Interviewer: What surface of Protein ren, from Enterobacteriaceae, does this nanobody cover? Both chains are numbered sequentially, without antibody conventions.

Target: MSAKTMKGKQAILRYLETHKTFTAKDVATECGMTINCITKNALDLERARKIVLVSKVWRTVTYRLATPEEQDGTGAQLH

Starting nanobody: DVQLQASGGGSVQAGGSLRLSCVASQNPGLQGLAGWYRQVPGSQRERVALIIAGITDYAGSVEGRFTISRDNAKNSIYLQMNNLKPEDSAVYYCRARNRDEYWGQGTQVTVSS

Computed backbone of the complex, before any changes:
């Protein structure tokens, strides 16, 4: 994983240390990276089942950290 | 309810090493956000190391000297602390957050010059 990619994922996860959800804009504003960079990293984390979609309102996608059940792909058993 | 038990603290000379352990009472207590924090009296707790989704992040003052790891089978995280310095002296707390937030009781680390 490149240093640039790792920095973006670290920024998201560092933001989630103190916040339950994030948008790409929120993380980008806090860490000084571009929204596009954070969006790419969020998509990678979502594909790896590390974060999940909370909502999508027009242009804004909100994510949270996946539960362990969500990470192993047993989503029908969540709750 | 998840309970976290931290251990492995003690007294060492500067340059020495210690390994902290944190065990969760039930799964999936440490499979989400997990980490180590430290606090000296009169100060706020500071982040030392995080592990989330296999990605680690360290405070600059400990990077290269400390290593966080996770063993999901043992429901544990660890902090390997090498080349310890007197400024590393603090109470070390483990933290887990999934839906709820949990903290361990802390383990004292004392580094003598």
């Amino acid at each position: 994983m490149s240093a640039k990619t790792m920095k973006g994922k670290q920024a998201i996860l560092r933001y989630l240390e103190t916040h339950k959800t994030f948008t790409a804009k929120d993380v980008a504003t806090e860490c000084g990276m571009t929204i596009n960079c954070i969006t790419k990293n969020a998509l990678d984390l979502e594909r790896a089942r590390k974060i999940v979609l909370v909502s999508k309102v027009w242009r804004t996608v909100t994510y949270r950290l996946a539960t362990p059940e969500e990470q192993d792909g047993t989503g029908a058993q969540l709750h | 309810d998840v309970q976290l038990q931290a251990s492995g603290g003690g007294s060492v000379q500067a340059g020495g090493s210690l390994r902290l352990s944190c065990v969760a009472s039930q799964n999936p207590g440490l499979q989400g956000l997990a980490g180590w924090y430290r606090q000296v009296p009169g100060s706020q707790r500071e982040r030392v190391a995080l592990i989330i989704a296999g990605i680690t992040d360290y405070a600059g003052s400990v990077e290269g000297r400390f290593t966080i790891s996770r063993d999901n089978a043992k429901n544990s995280i660890y902090l390997q602390m090498n080349n310890l310095k007197p400024e590393d002296s603090a109470v070390y707390y483990c933290r887990a957050r999934n839906r709820d937030e949990y903290w361990g009781q802390g383990t004292q680390v004392t580094v003598s010059s």

Designer: A largely helical patch, where the target's hydrophobic L13, L16 and L65 lie among charged residues such as R14, E17 and K50, with P68 to D72 alongside. All structures and binding effects here are computed, not measured.

Interviewer: What comes of the binder replacements D to G at position 57 and R to T at 95?

Designer: A poorer predicted binder, so the parent sequence stays. D57 in CDR2 forms a salt bridge with target R14, and R95 in CDR3 with target E17. Losing those pairs may be why the variant cannot be placed reliably.

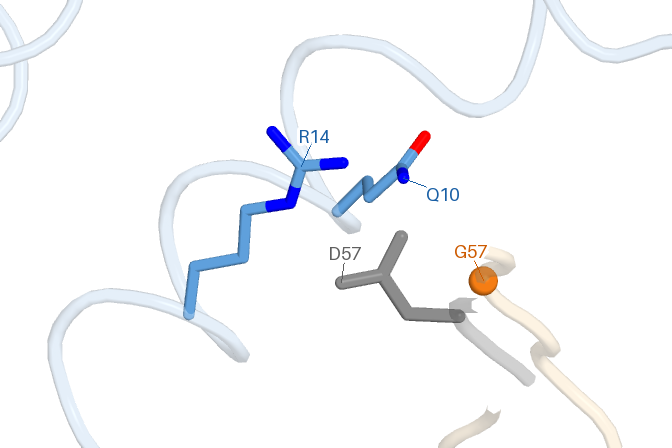
D to G at 57 near target Q10 and R14, with the old side chain gray, the new orange and target residues blue. These views use one predicted model apiece and draw its polar contacts as dashes; the text follows the consensus of the predictions, so the two can differ.

Interviewer: And P to N at position 28 with A to G at 53?

Designer: That is a better predicted binder and becomes the parent sequence. In CDR1, N28 rests against target P68 as proline does, while G53 in CDR2 eases off target K50. Binder Q31 gains a hydrogen bond to target D72, and L33 shifts from target E17 to L13 and L65, plausibly better company for leucine.

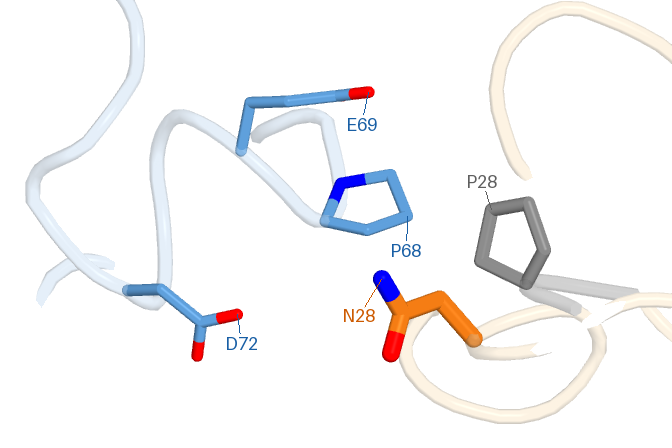
P to N at 28, with target P68, E69 and D72.

Interviewer: N to R at position 28 with G to F at 32?

Designer: This step gives a poorer predicted binder, with no dependable placement. Binder G32 only grazes target Q71, so CDR1 may lack room for a ring, though the arginine could equally be responsible.

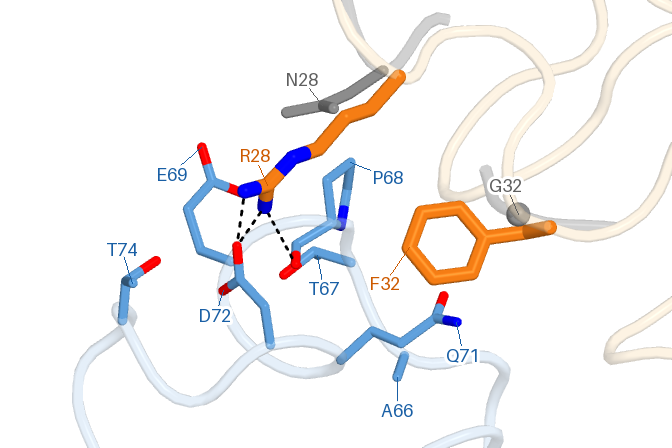
N to R at 28 and G to F at 32, with target P68, Q71 and D72.

Interviewer: G to I at position 32 with R to Y at 95?

Designer: Again a poorer predicted binder, its placement uncertain. The parent's R95 hydrogen-bonds to the backbone of target E17. Removing it or stiffening CDR1 could each do harm.

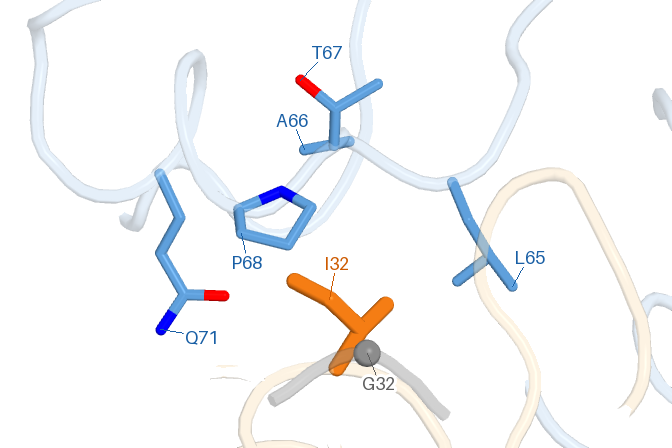
G to I at 32, with target L65, P68 and Q71.

Interviewer: What about Q to N at position 31 with R to H at 99?

Designer: Predicted binding is about the same, and neither is kept. The shorter N31 retains the backbone hydrogen bond to target Q71 but misses D72, and H99 gives up arginine's contact with target T67. The lost contacts seem dispensable.

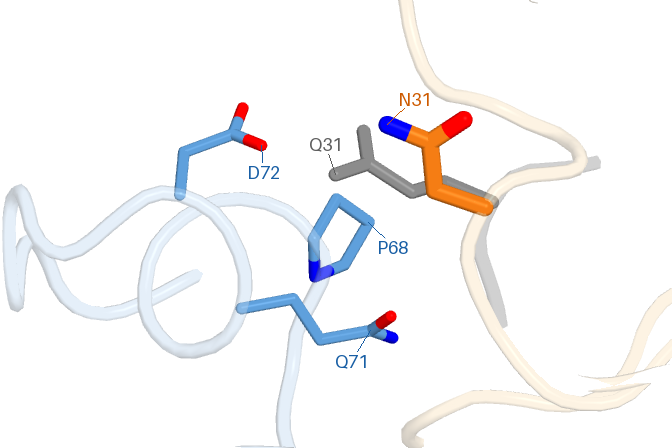
Q to N at 31, with target P68, Q71 and D72.

Interviewer: Y to F at position 58 with R to K at 97?

Designer: A comparable predicted binder, so the parent sequence stands. Either ring at 58 merely brushes target R14. Lysine, also positive, preserves arginine's hydrogen bonds to the target backbone at L16 and E17 and adds H19.

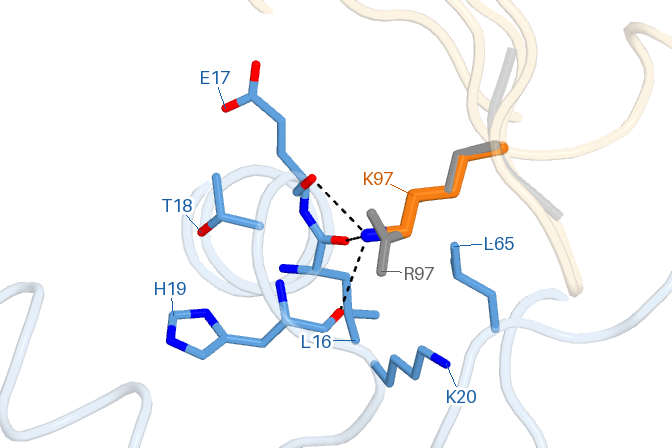
R to K at 97, with target L16, E17 and H19.

Interviewer: G to D at position 54 with I to V at 55?

Designer: Together they make a better predicted binder, and both carry forward. In CDR2, V55 keeps isoleucine's contacts with target K9 and L13 and also meets M6. D54 has no lasting partner, so any contribution may come through loop shape or charge.

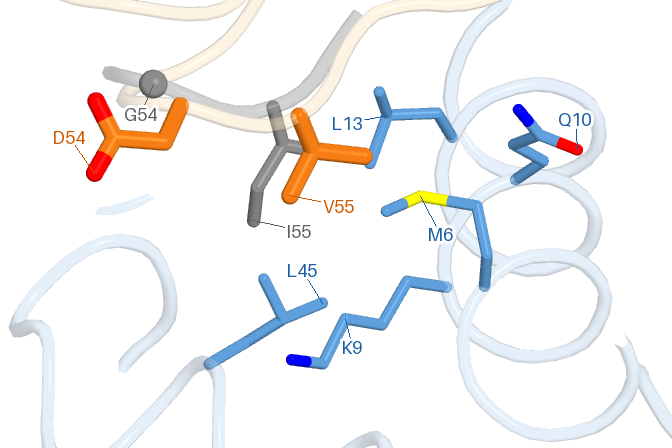
G to D at 54 and I to V at 55, with target M6, K9 and L13.

Interviewer: How does R to Y at position 95 fare with R to P at 99?

Designer: It is a poorer predicted binder. P99 still touches target T67, but Y95 loses the hydrogen bond to target E17, and binder L33 and V55 lose contact with target L16 and L13, respectively. Each step removing R95 has fared worse, suggesting it matters, although it never changes alone.

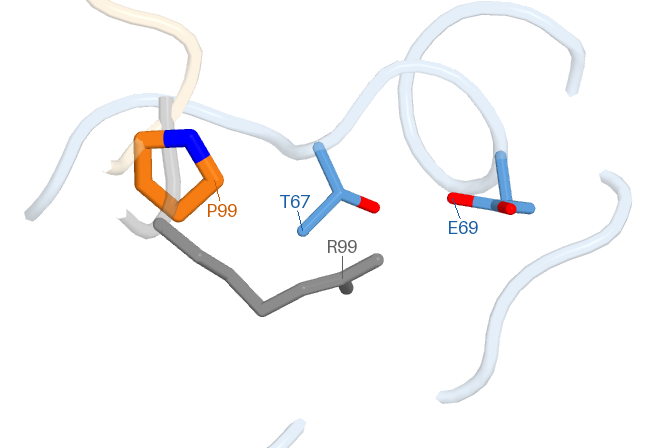
R to P at 99, with target T67 and E69.

Interviewer: And I to L at position 52 alone?

Designer: A far better predicted binder, and the new parent sequence. Leucine keeps the contacts with target L13 and K50 and extends to L65. Branching farther from the backbone probably lets the same volume fit this hydrophobic patch more closely.

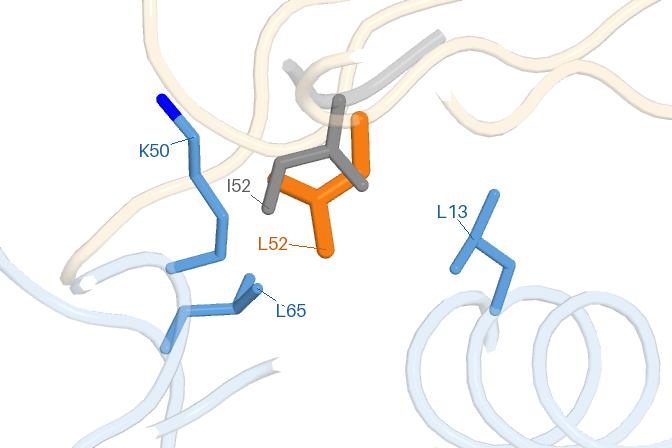
I to L at 52, with target L13, K50 and L65.

Interviewer: L to R at position 50 with R to Y at 97?

Designer: The result is a far poorer predicted binder. R50 gains a salt bridge to target E17, but puts charge where leucine lies against target L13 and R14. Y97 still meets target L65 but loses the hydrogen bonds to the target backbone. Burying a charge or accommodating the ring may outweigh the new bridge.

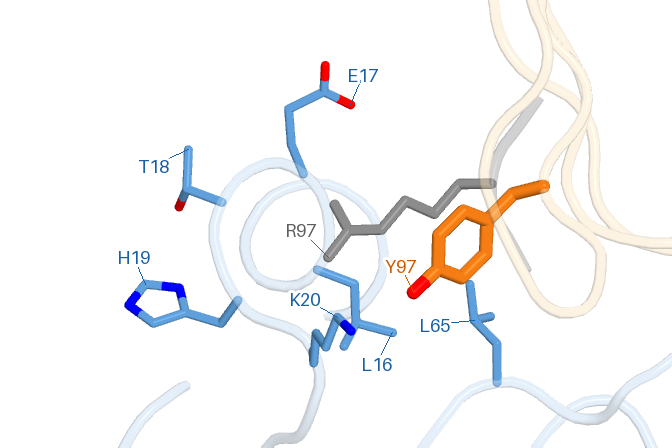
R to Y at 97, with target L16, E17 and L65.

Interviewer: N to T at position 28 with Q to E at 31?

Designer: Neither a better nor a poorer predicted binder, so nothing is adopted. Both positions lose hydrogen bonds to target D72, and E31 brings a like charge near it. The contacts don't explain why that costs so little.

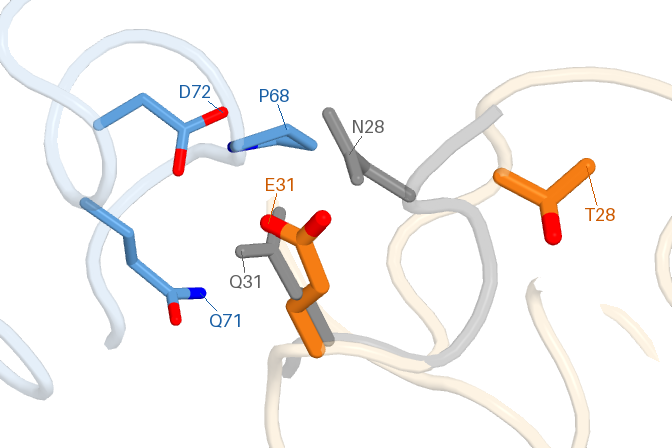
N to T at 28 and Q to E at 31, with target P68, Q71 and D72.

Interviewer: What does G to I at position 53 do?

Designer: It makes a far poorer predicted binder. Isoleucine presses against target K50, which glycine hardly reaches, and binder R97 loses its bond to the backbone of target H19. A branched side chain may strain CDR2 or displace the binder, consistent with the earlier gain when alanine gives way to glycine.

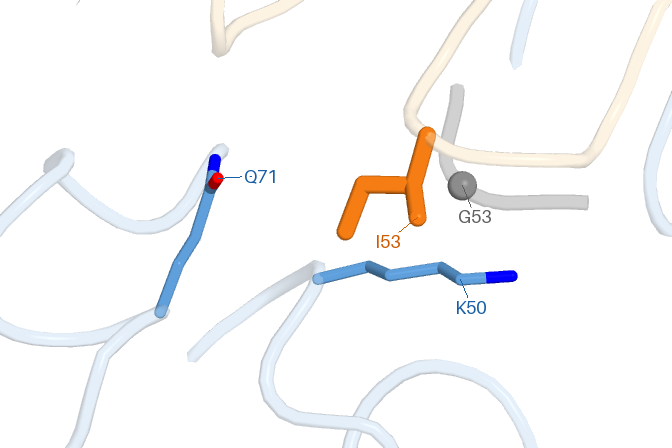
G to I at 53, with target K50 and Q71.

Interviewer: R to Y at position 99?

Designer: Predicted binding hardly changes, and arginine stays. Tyrosine trades contact with target T67 for K20, apparently an even exchange.

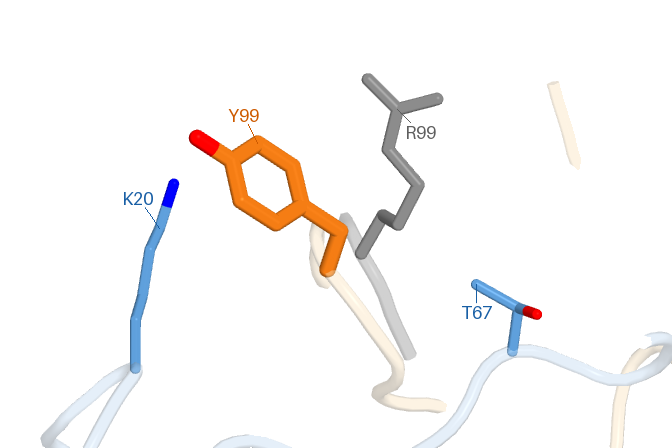
R to Y at 99, with target K20 and T67.

Interviewer: Q to S at position 31 with R to L at 97?

Designer: This pair yields a better predicted binder and is kept. S31 loses target D72 but bonds to Q71 through both backbone and side chain. L97 only skims target L16, E17 and L65, giving up arginine's hydrogen bonds. Perhaps those barely repay stripping water from a charge, but neither replacement can be credited alone.

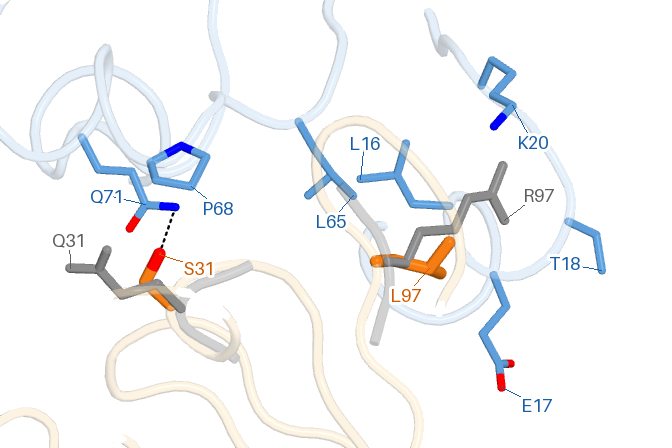
Q to S at 31 and R to L at 97, with target L16, E17, L65 and Q71.

Interviewer: Then S to V at position 31?

Designer: An equivalent predicted binder, so serine remains. Valine holds the backbone bond to target Q71, and its nonpolar contact with P68 and Q71 may offset the lost hydroxyl.

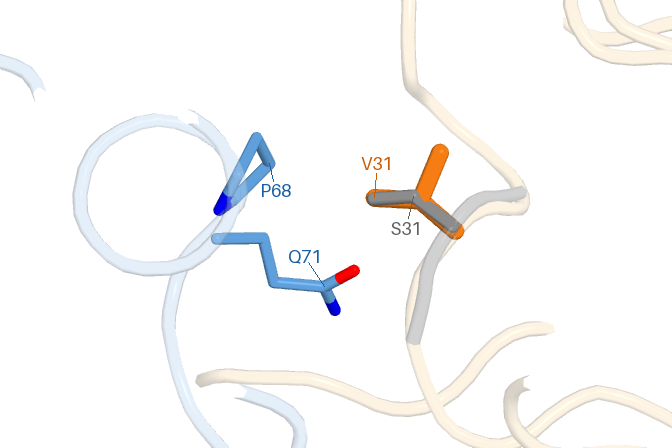
S to V at 31, with target P68 and Q71.

Interviewer: L to F at position 52 with V to M at 55?

Designer: That makes a far poorer predicted binder. F52 additionally reaches target Q71, and M55 target L45, but binder L33 loses target L13 and L16, and S31 its side-chain bond to target Q71. The added bulk may prop the interface apart.

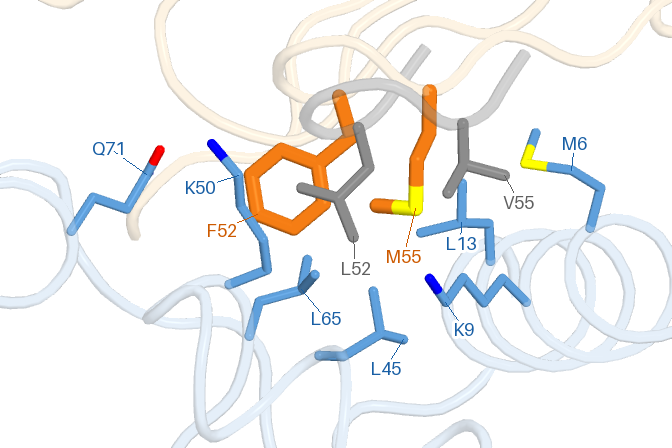
L to F at 52 and V to M at 55, with target L13, L45, L65 and Q71.

Interviewer: Which design is best overall?

Designer: The one carrying N28, S31, L52, G53, D54, V55 and L97. It is a far better predicted binder than the start, with a confidently modelled interface.

Final nanobody: DVQLQASGGGSVQAGGSLRLSCVASQNNGLSGLAGWYRQVPGSQRERVALILGDVTDYAGSVEGRFTISRDNAKNSIYLQMNNLKPEDSAVYYCRALNRDEYWGQGTQVTVSS

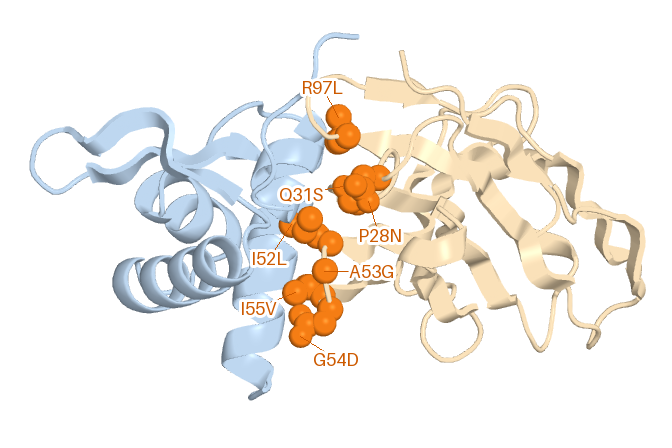
The final complex, target pale blue and binder pale orange, with side chains that differ from the start as orange spheres.

Interviewer: So what does this target want from a binder?

Designer: The predictions favor moderately sized aliphatic side chains at binder positions 33, 50, 52 and 55, covering the patch around target L13, L16 and L65. Leucine at 52 has the clearest support, along with glycine at 53. Around them, binder D57 pairs with target R14, while binder Y37, R47 and R95 engage target E17. Positions 31 and 99 tolerate variety, and 97 needs no charge.

They disfavor bulk at 53 and, judging only from paired replacements, enlarging 32, 52 or 55, removing D57 or R95, and combining arginine at 50 with tyrosine at 97. Close fit over the target's leucines appears to matter more than additional contacts.